Designing a minibinder against primosomal replication protein N

A surface built largely from beta strands poses a double chemical problem. Its exposed backbone needs hydrogen-bond partners in the right geometry, while its side chains, some oily and some polar or charged, each need suitable neighbors. Here that surface belongs to primosomal replication protein N from Niveibacterium, and its partner is a 77-residue minibinder.

Target sequence: MPALEFSLEHVSRQVEAGIEREVRCEVSALALGDAALAGQAYRPGDSVTLTGFLAARSARHKGLVMHVNTIEKLEGN

Starting binder: SNSTLEPAAKIKETDDYIAFLYRLTDEDEEIPQYFLGVKDKKTGLFRGFQPVLASSVEEAKEKASRMNVDNFSFRIR

All structures and outcomes here are computed predictions, plausible but untested by experiment.

Initially, the binder's strand residues F74 to I76 and its terminal R77 pair with target backbone at S7, E9, G45, D46 and V48. Binder L5, F35, F46 and F49 gather around a hydrophobic patch formed by target L54, L64 and M66, and binder D28 makes a salt bridge with target K62. Each variant is built on, and compared with, the best design so far, called the baseline.

Introducing Q50N and F72L is predicted to leave binding about the same. In the binder's loops, the shorter N50 keeps glutamine's contact with target H10 and adds a hydrogen bond, while L72, like the phenylalanine before it, only grazes the target. The extra bond brings no evident net gain, and the baseline stays.

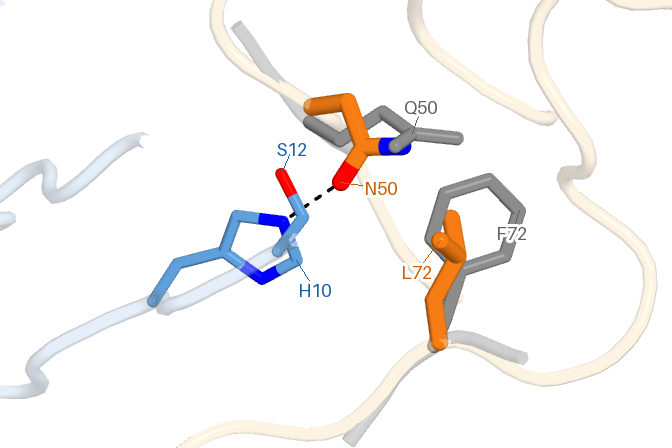
Q50N and F72L beside target H10 and S12, with old side chains in gray, new ones in orange and target residues in blue. Each close-up shows one of several predicted models, with close polar atoms joined by dashes; the text counts only contacts that most of the models share.

The F49V and L53P variant shows essentially unchanged predicted binding. Binder V49 still meets target V27, L54 and L64 but no longer reaches M66. P53 gives up leucine's contact with target V23 and its backbone bond to Q14, though binder N68 now bonds to Q14. Losses and gains may balance, and neither change is kept.

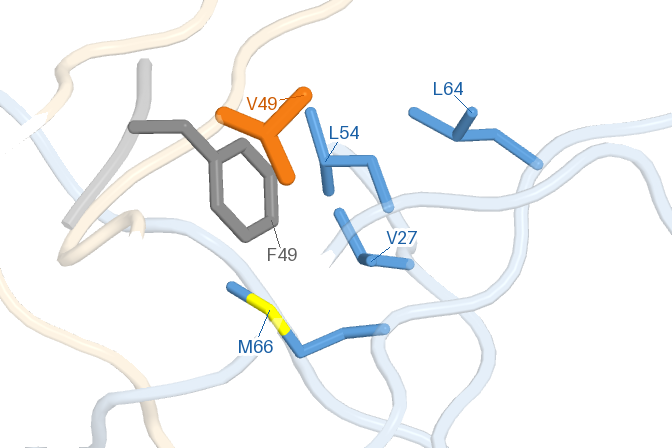
F49V among target V27, L54, L64 and M66.

S3Q with R77H leaves an about equally good binder in the model. Binder Q3 reaches the backbone of target R57, S58 and H61, where serine had little contact. H77 loses arginine's salt bridge with target E26 but retains the backbone bond to S7. The changes could offset each other or both matter little; the baseline stands.

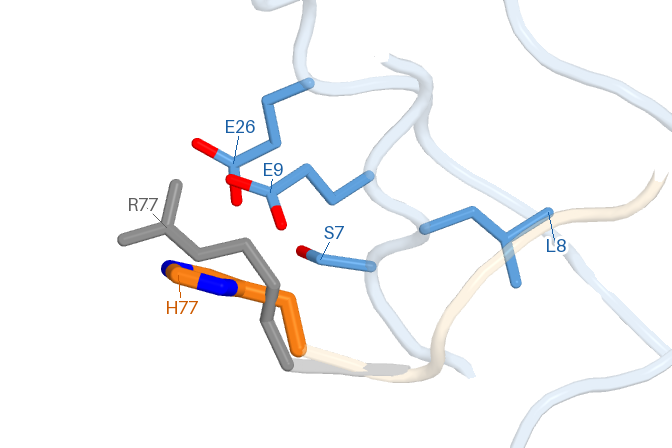
R77H near target S7, L8, E9 and E26.

Introducing Q50A and F74Y is predicted to raise binding greatly. Binder Y74 preserves phenylalanine's contacts with target L8, H10 and L50 and adds a hydrogen bond to H10, while the smaller A50 still touches H10. Binder N68 and N71 also engage target S12 to Q14. Tyrosine plausibly suits a spot where oily residues adjoin a polar histidine, but the credit belongs to the pair, which enters the baseline.

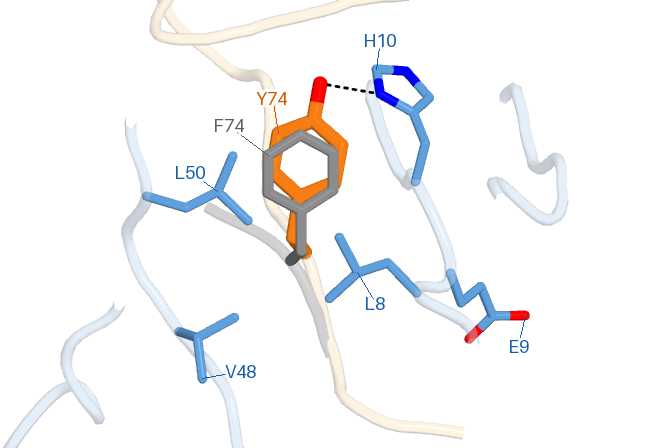
F74Y with target L8, E9, H10, V48 and L50.

The F72L and R77K variant shows reduced predicted binding and is dropped. Binder K77 maintains the salt bridge with target E26. In this baseline, however, binder F72 rests against target H10 and S12, and leucine largely loses that contact. This may explain why F72L was tolerated earlier, when the ring had little to do.

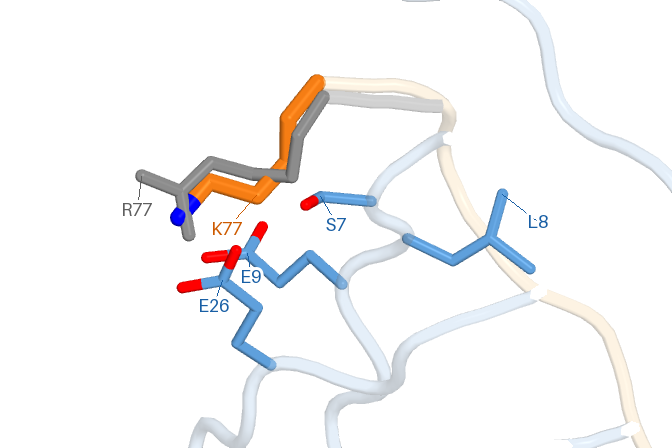
R77K beside target S7, L8, E9 and E26.

F49P makes a stronger binder in the model and is carried forward. Phenylalanine at this binder loop position touched target L54 and M66; proline touches V27, L54 and L64 and keeps the backbone bond to H10. Binder F46 takes over M66 and shifts its backbone pairing from target G52 to L50. Since valine reached the same hydrophobic residues without a gain, albeit in another background, proline's restraint of the loop may be what helps.

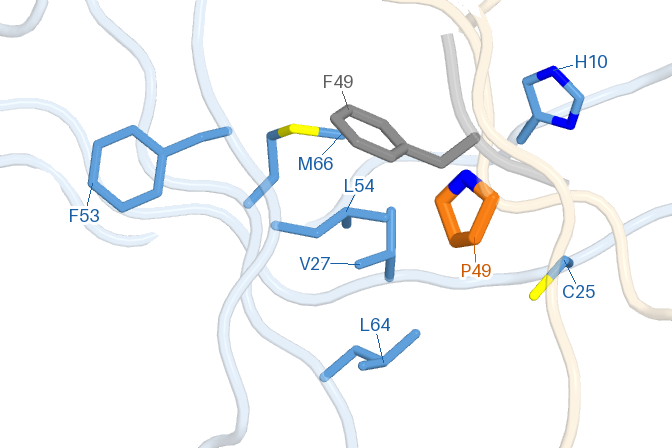
F49P with target H10, V27, L54, L64 and M66.

Introducing L45Q and S73M is predicted to lower binding, so neither is kept. On the binder's strands, Q45 trades leucine's hydrophobic contact with target L50 for a hydrogen bond to T49, and M73 adds contact with V11 while preserving their backbone pairing. Binder G48 loses its bond to target H10. The new contacts apparently fail to repay the old.

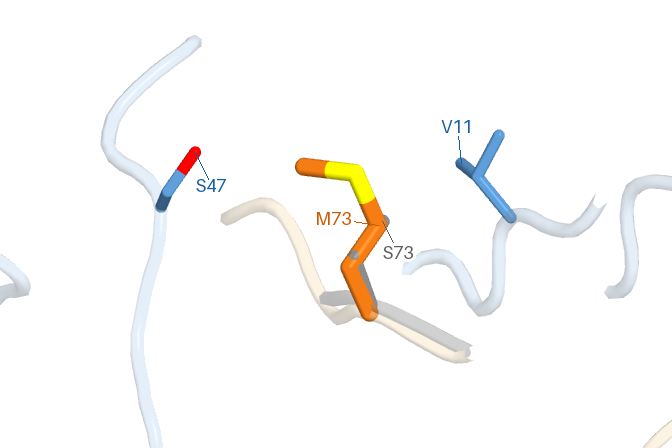
S73M near target V11 and S47.

The A50E and F72E variant shows sharply reduced predicted binding and is discarded. Binder E50 gains a hydrogen bond to target S12, but E72 abandons the aromatic contact with H10 and S12, and binder F46 loses its pairing with target L50. Removing the ring again accompanies a decline, and placing like charges near each other may add to the cost.

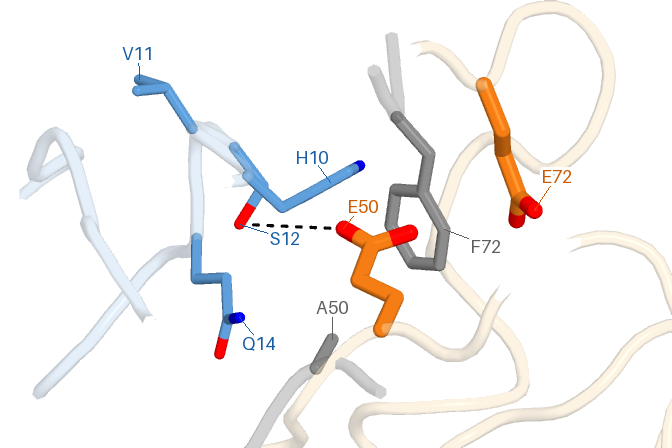
F72E and A50E near target H10, V11, S12 and Q14.

F35E with A50F leaves a far weaker binder by prediction, and the baseline holds. The model finds no reliable placement for this variant, so its contacts are unknown. Binder F35 had covered target L64, and A50 sat just short of H10. A charge against the oily patch or a bulky ring beside the histidine could each be disruptive.

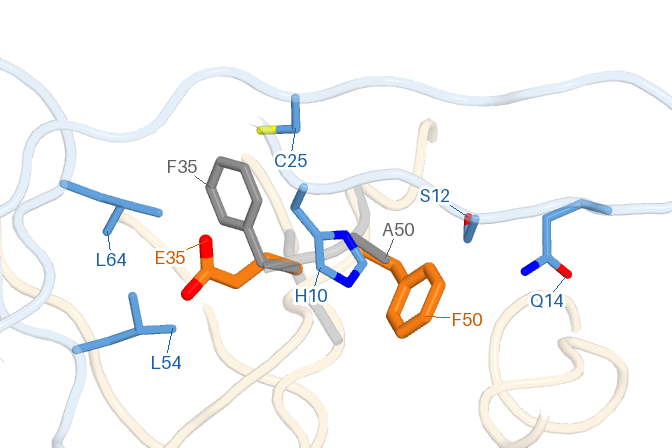
F35E and A50F laid onto the earlier design's pose, near target H10, S12, Q14, C25, L54 and L64.

Introducing L5I and D26L is predicted to lower binding sharply, and both are dropped. Binder I5 touches target L54, A55, A56 and L64 just as leucine did, whereas L26 loses aspartate's contact with K62. Removing an acid beside a lysine is the more visible suspect, although isoleucine's different branching cannot be cleared.

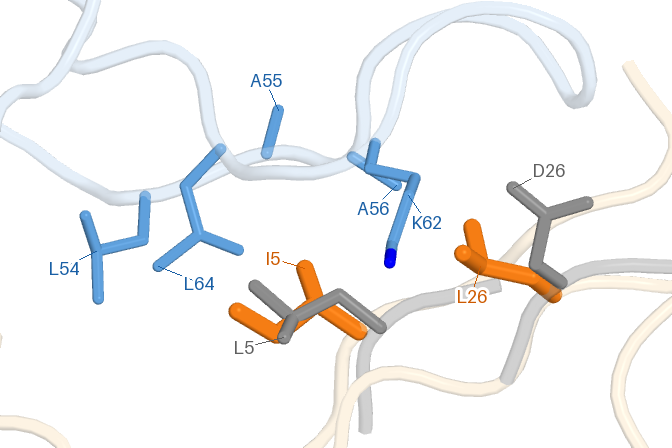
L5I and D26L with target L54, A55, A56, K62 and L64.

The S3N and N68A variant shows greatly reduced predicted binding and is set aside. Binder N3 gains hydrogen bonds to the backbone of target S58 and H61, but A68 loses the bond to Q14, and binder F46 slips from target L50 back to G52. The Q14 bond came from the binder's backbone, so asparagine may have helped indirectly by shaping its loop.

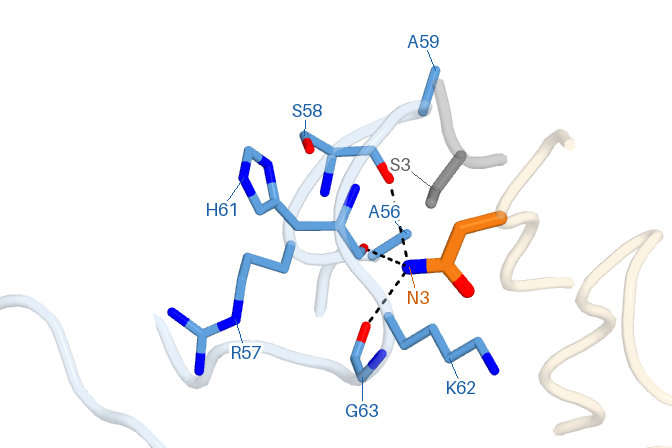
S3N beside the target stretch from A56 to G63.

L45F with R75K leaves a comparably good binder in the model, so the baseline is unchanged. Binder F45 lies against target T49 and T51 instead of L50. K75 keeps the backbone pairing with target E9, bonds to S47 and avoids arginine's close approach to the like-charged R24. Several contacts with target H10 disappear, perhaps canceling any benefit.

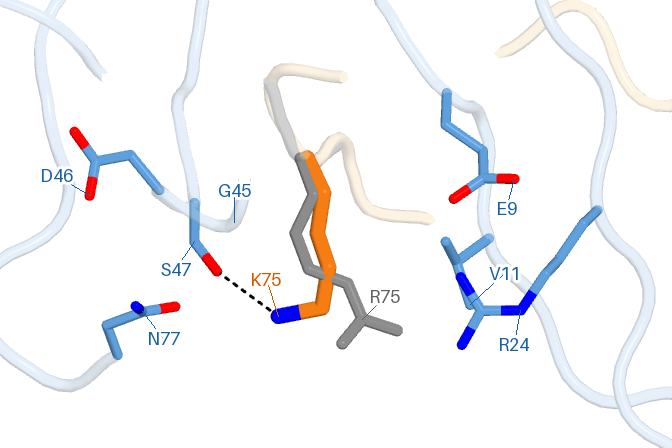
R75K among target E9, V11, R24, G45, D46 and S47.

Introducing F35N and S73T is predicted to raise binding, and both join the baseline. Binder N35 still touches target L64, so an aromatic ring is not required there. T73 keeps serine's backbone pairing with target V11 and adds a hydrogen bond to that backbone, while binder Y74 regains its bond to H10 as G48 and P49 lose theirs. Threonine's preference for strands may help, though neither change is tested alone.

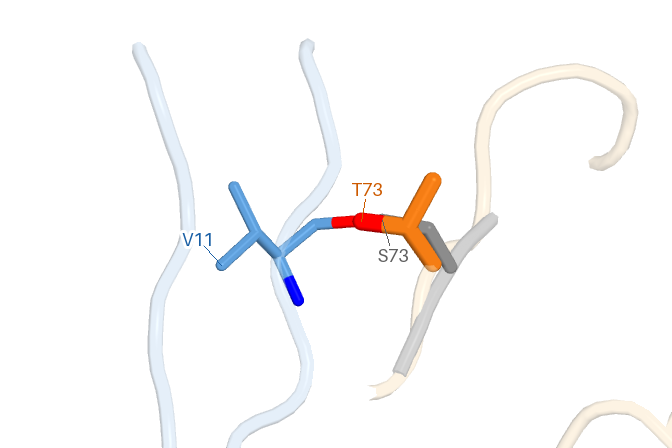
S73T beside target V11.

The F46Y and A50P variant shows far poorer predicted binding, with no dependable docked structure, and is not kept. Binder F46 had paired with target L50 and nestled against L54 and M66, where a hydroxyl could lack a partner. Proline at binder position 50, directly after P49, might also overconstrain the loop near target H10.

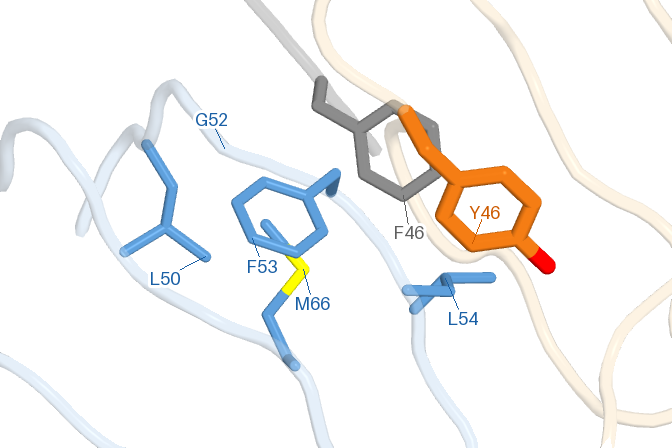
F46Y laid onto the earlier design's pose, near target L50, G52, F53, L54 and M66.

N35A leaves a much weaker binder in the model and is rejected. Alanine hardly reaches target L64, binder F46 loses its hold on L50 and M66, and binder P51 leaves V23. Because phenylalanine and asparagine both serve here, this lone change suggests that the position needs enough length to reach L64 and support its neighbors.

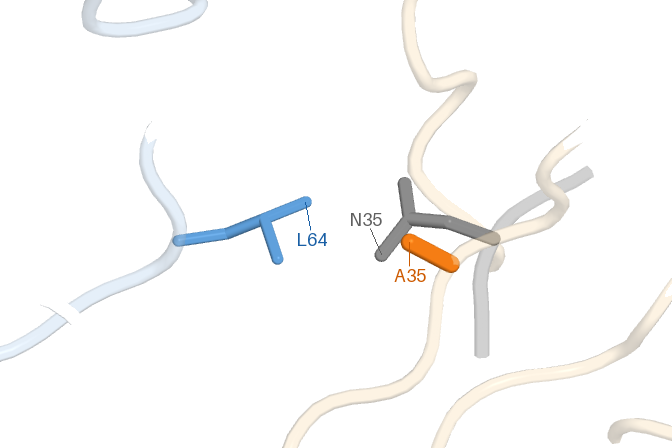
N35A beside target L64.

Introducing S1E and T43Y is predicted to lower binding greatly, and the baseline remains. Binder S1 only brushed target A59, R60 and K62, binder T43 brushed T51, and neither replacement makes a lasting contact. Elsewhere, binder L24 loses target A56 and binder I76 loses Y42. These small differences do not explain so large a decline.

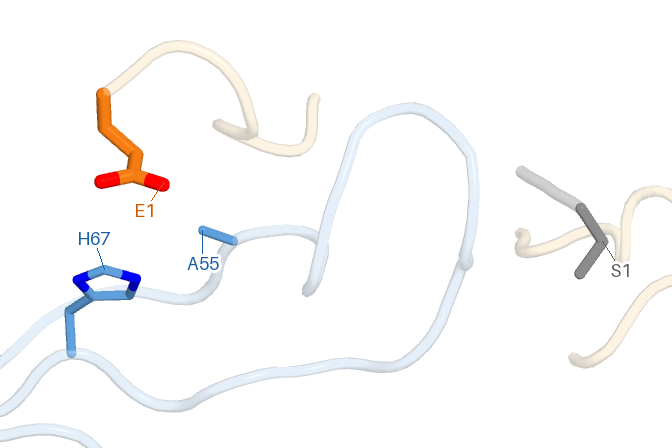
S1E near target A55 and H67, with the old binder laid onto the new pose.

The best design carries F35N, F49P, Q50A, S73T and F74Y. Its interface is modelled with confidence, and its predicted binding is far better than the starting binder's.

Best binder: SNSTLEPAAKIKETDDYIAFLYRLTDEDEEIPQYNLGVKDKKTGLFRGPAPVLASSVEEAKEKASRMNVDNFTYRIR

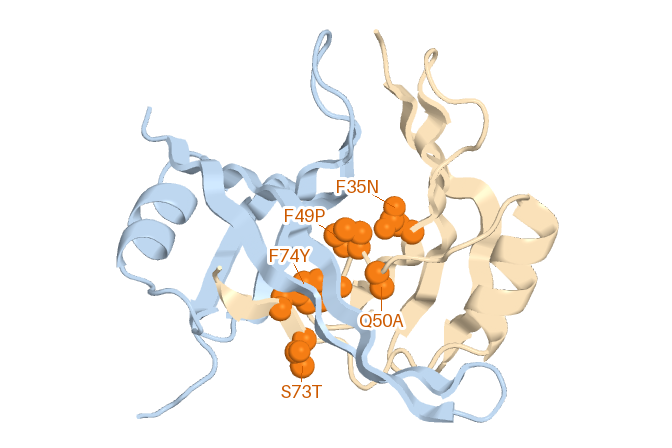
The whole final complex, with the target pale blue, the binder pale orange and side chains that differ from the start as orange spheres.

The predictions favor a binder that pairs its backbone with the target along positions 73 to 77, with threonine at 73, tyrosine at 74 beside target H10, and isoleucine at 76 against F6, Y42 and V48. They favor an aromatic residue at binder 72 for target H10 and S12, a small one at 50, and asparagine at 68 near target Q14. Over the target's L54, L64 and M66 patch, the preferred binder residues are leucine at 5, phenylalanine at 46, proline at 49 and an uncharged side chain at 35 long enough to reach L64. Acids at binder 26, 28 and 29 complement target K62.

The clearest change to avoid is alanine at binder 35. Paired changes also caution against removing the ring at 72 or the acid at 26, and against glutamate, phenylalanine or proline at 50. An added hydrogen bond is no guarantee of better predicted binding, especially when established contacts are lost along the way.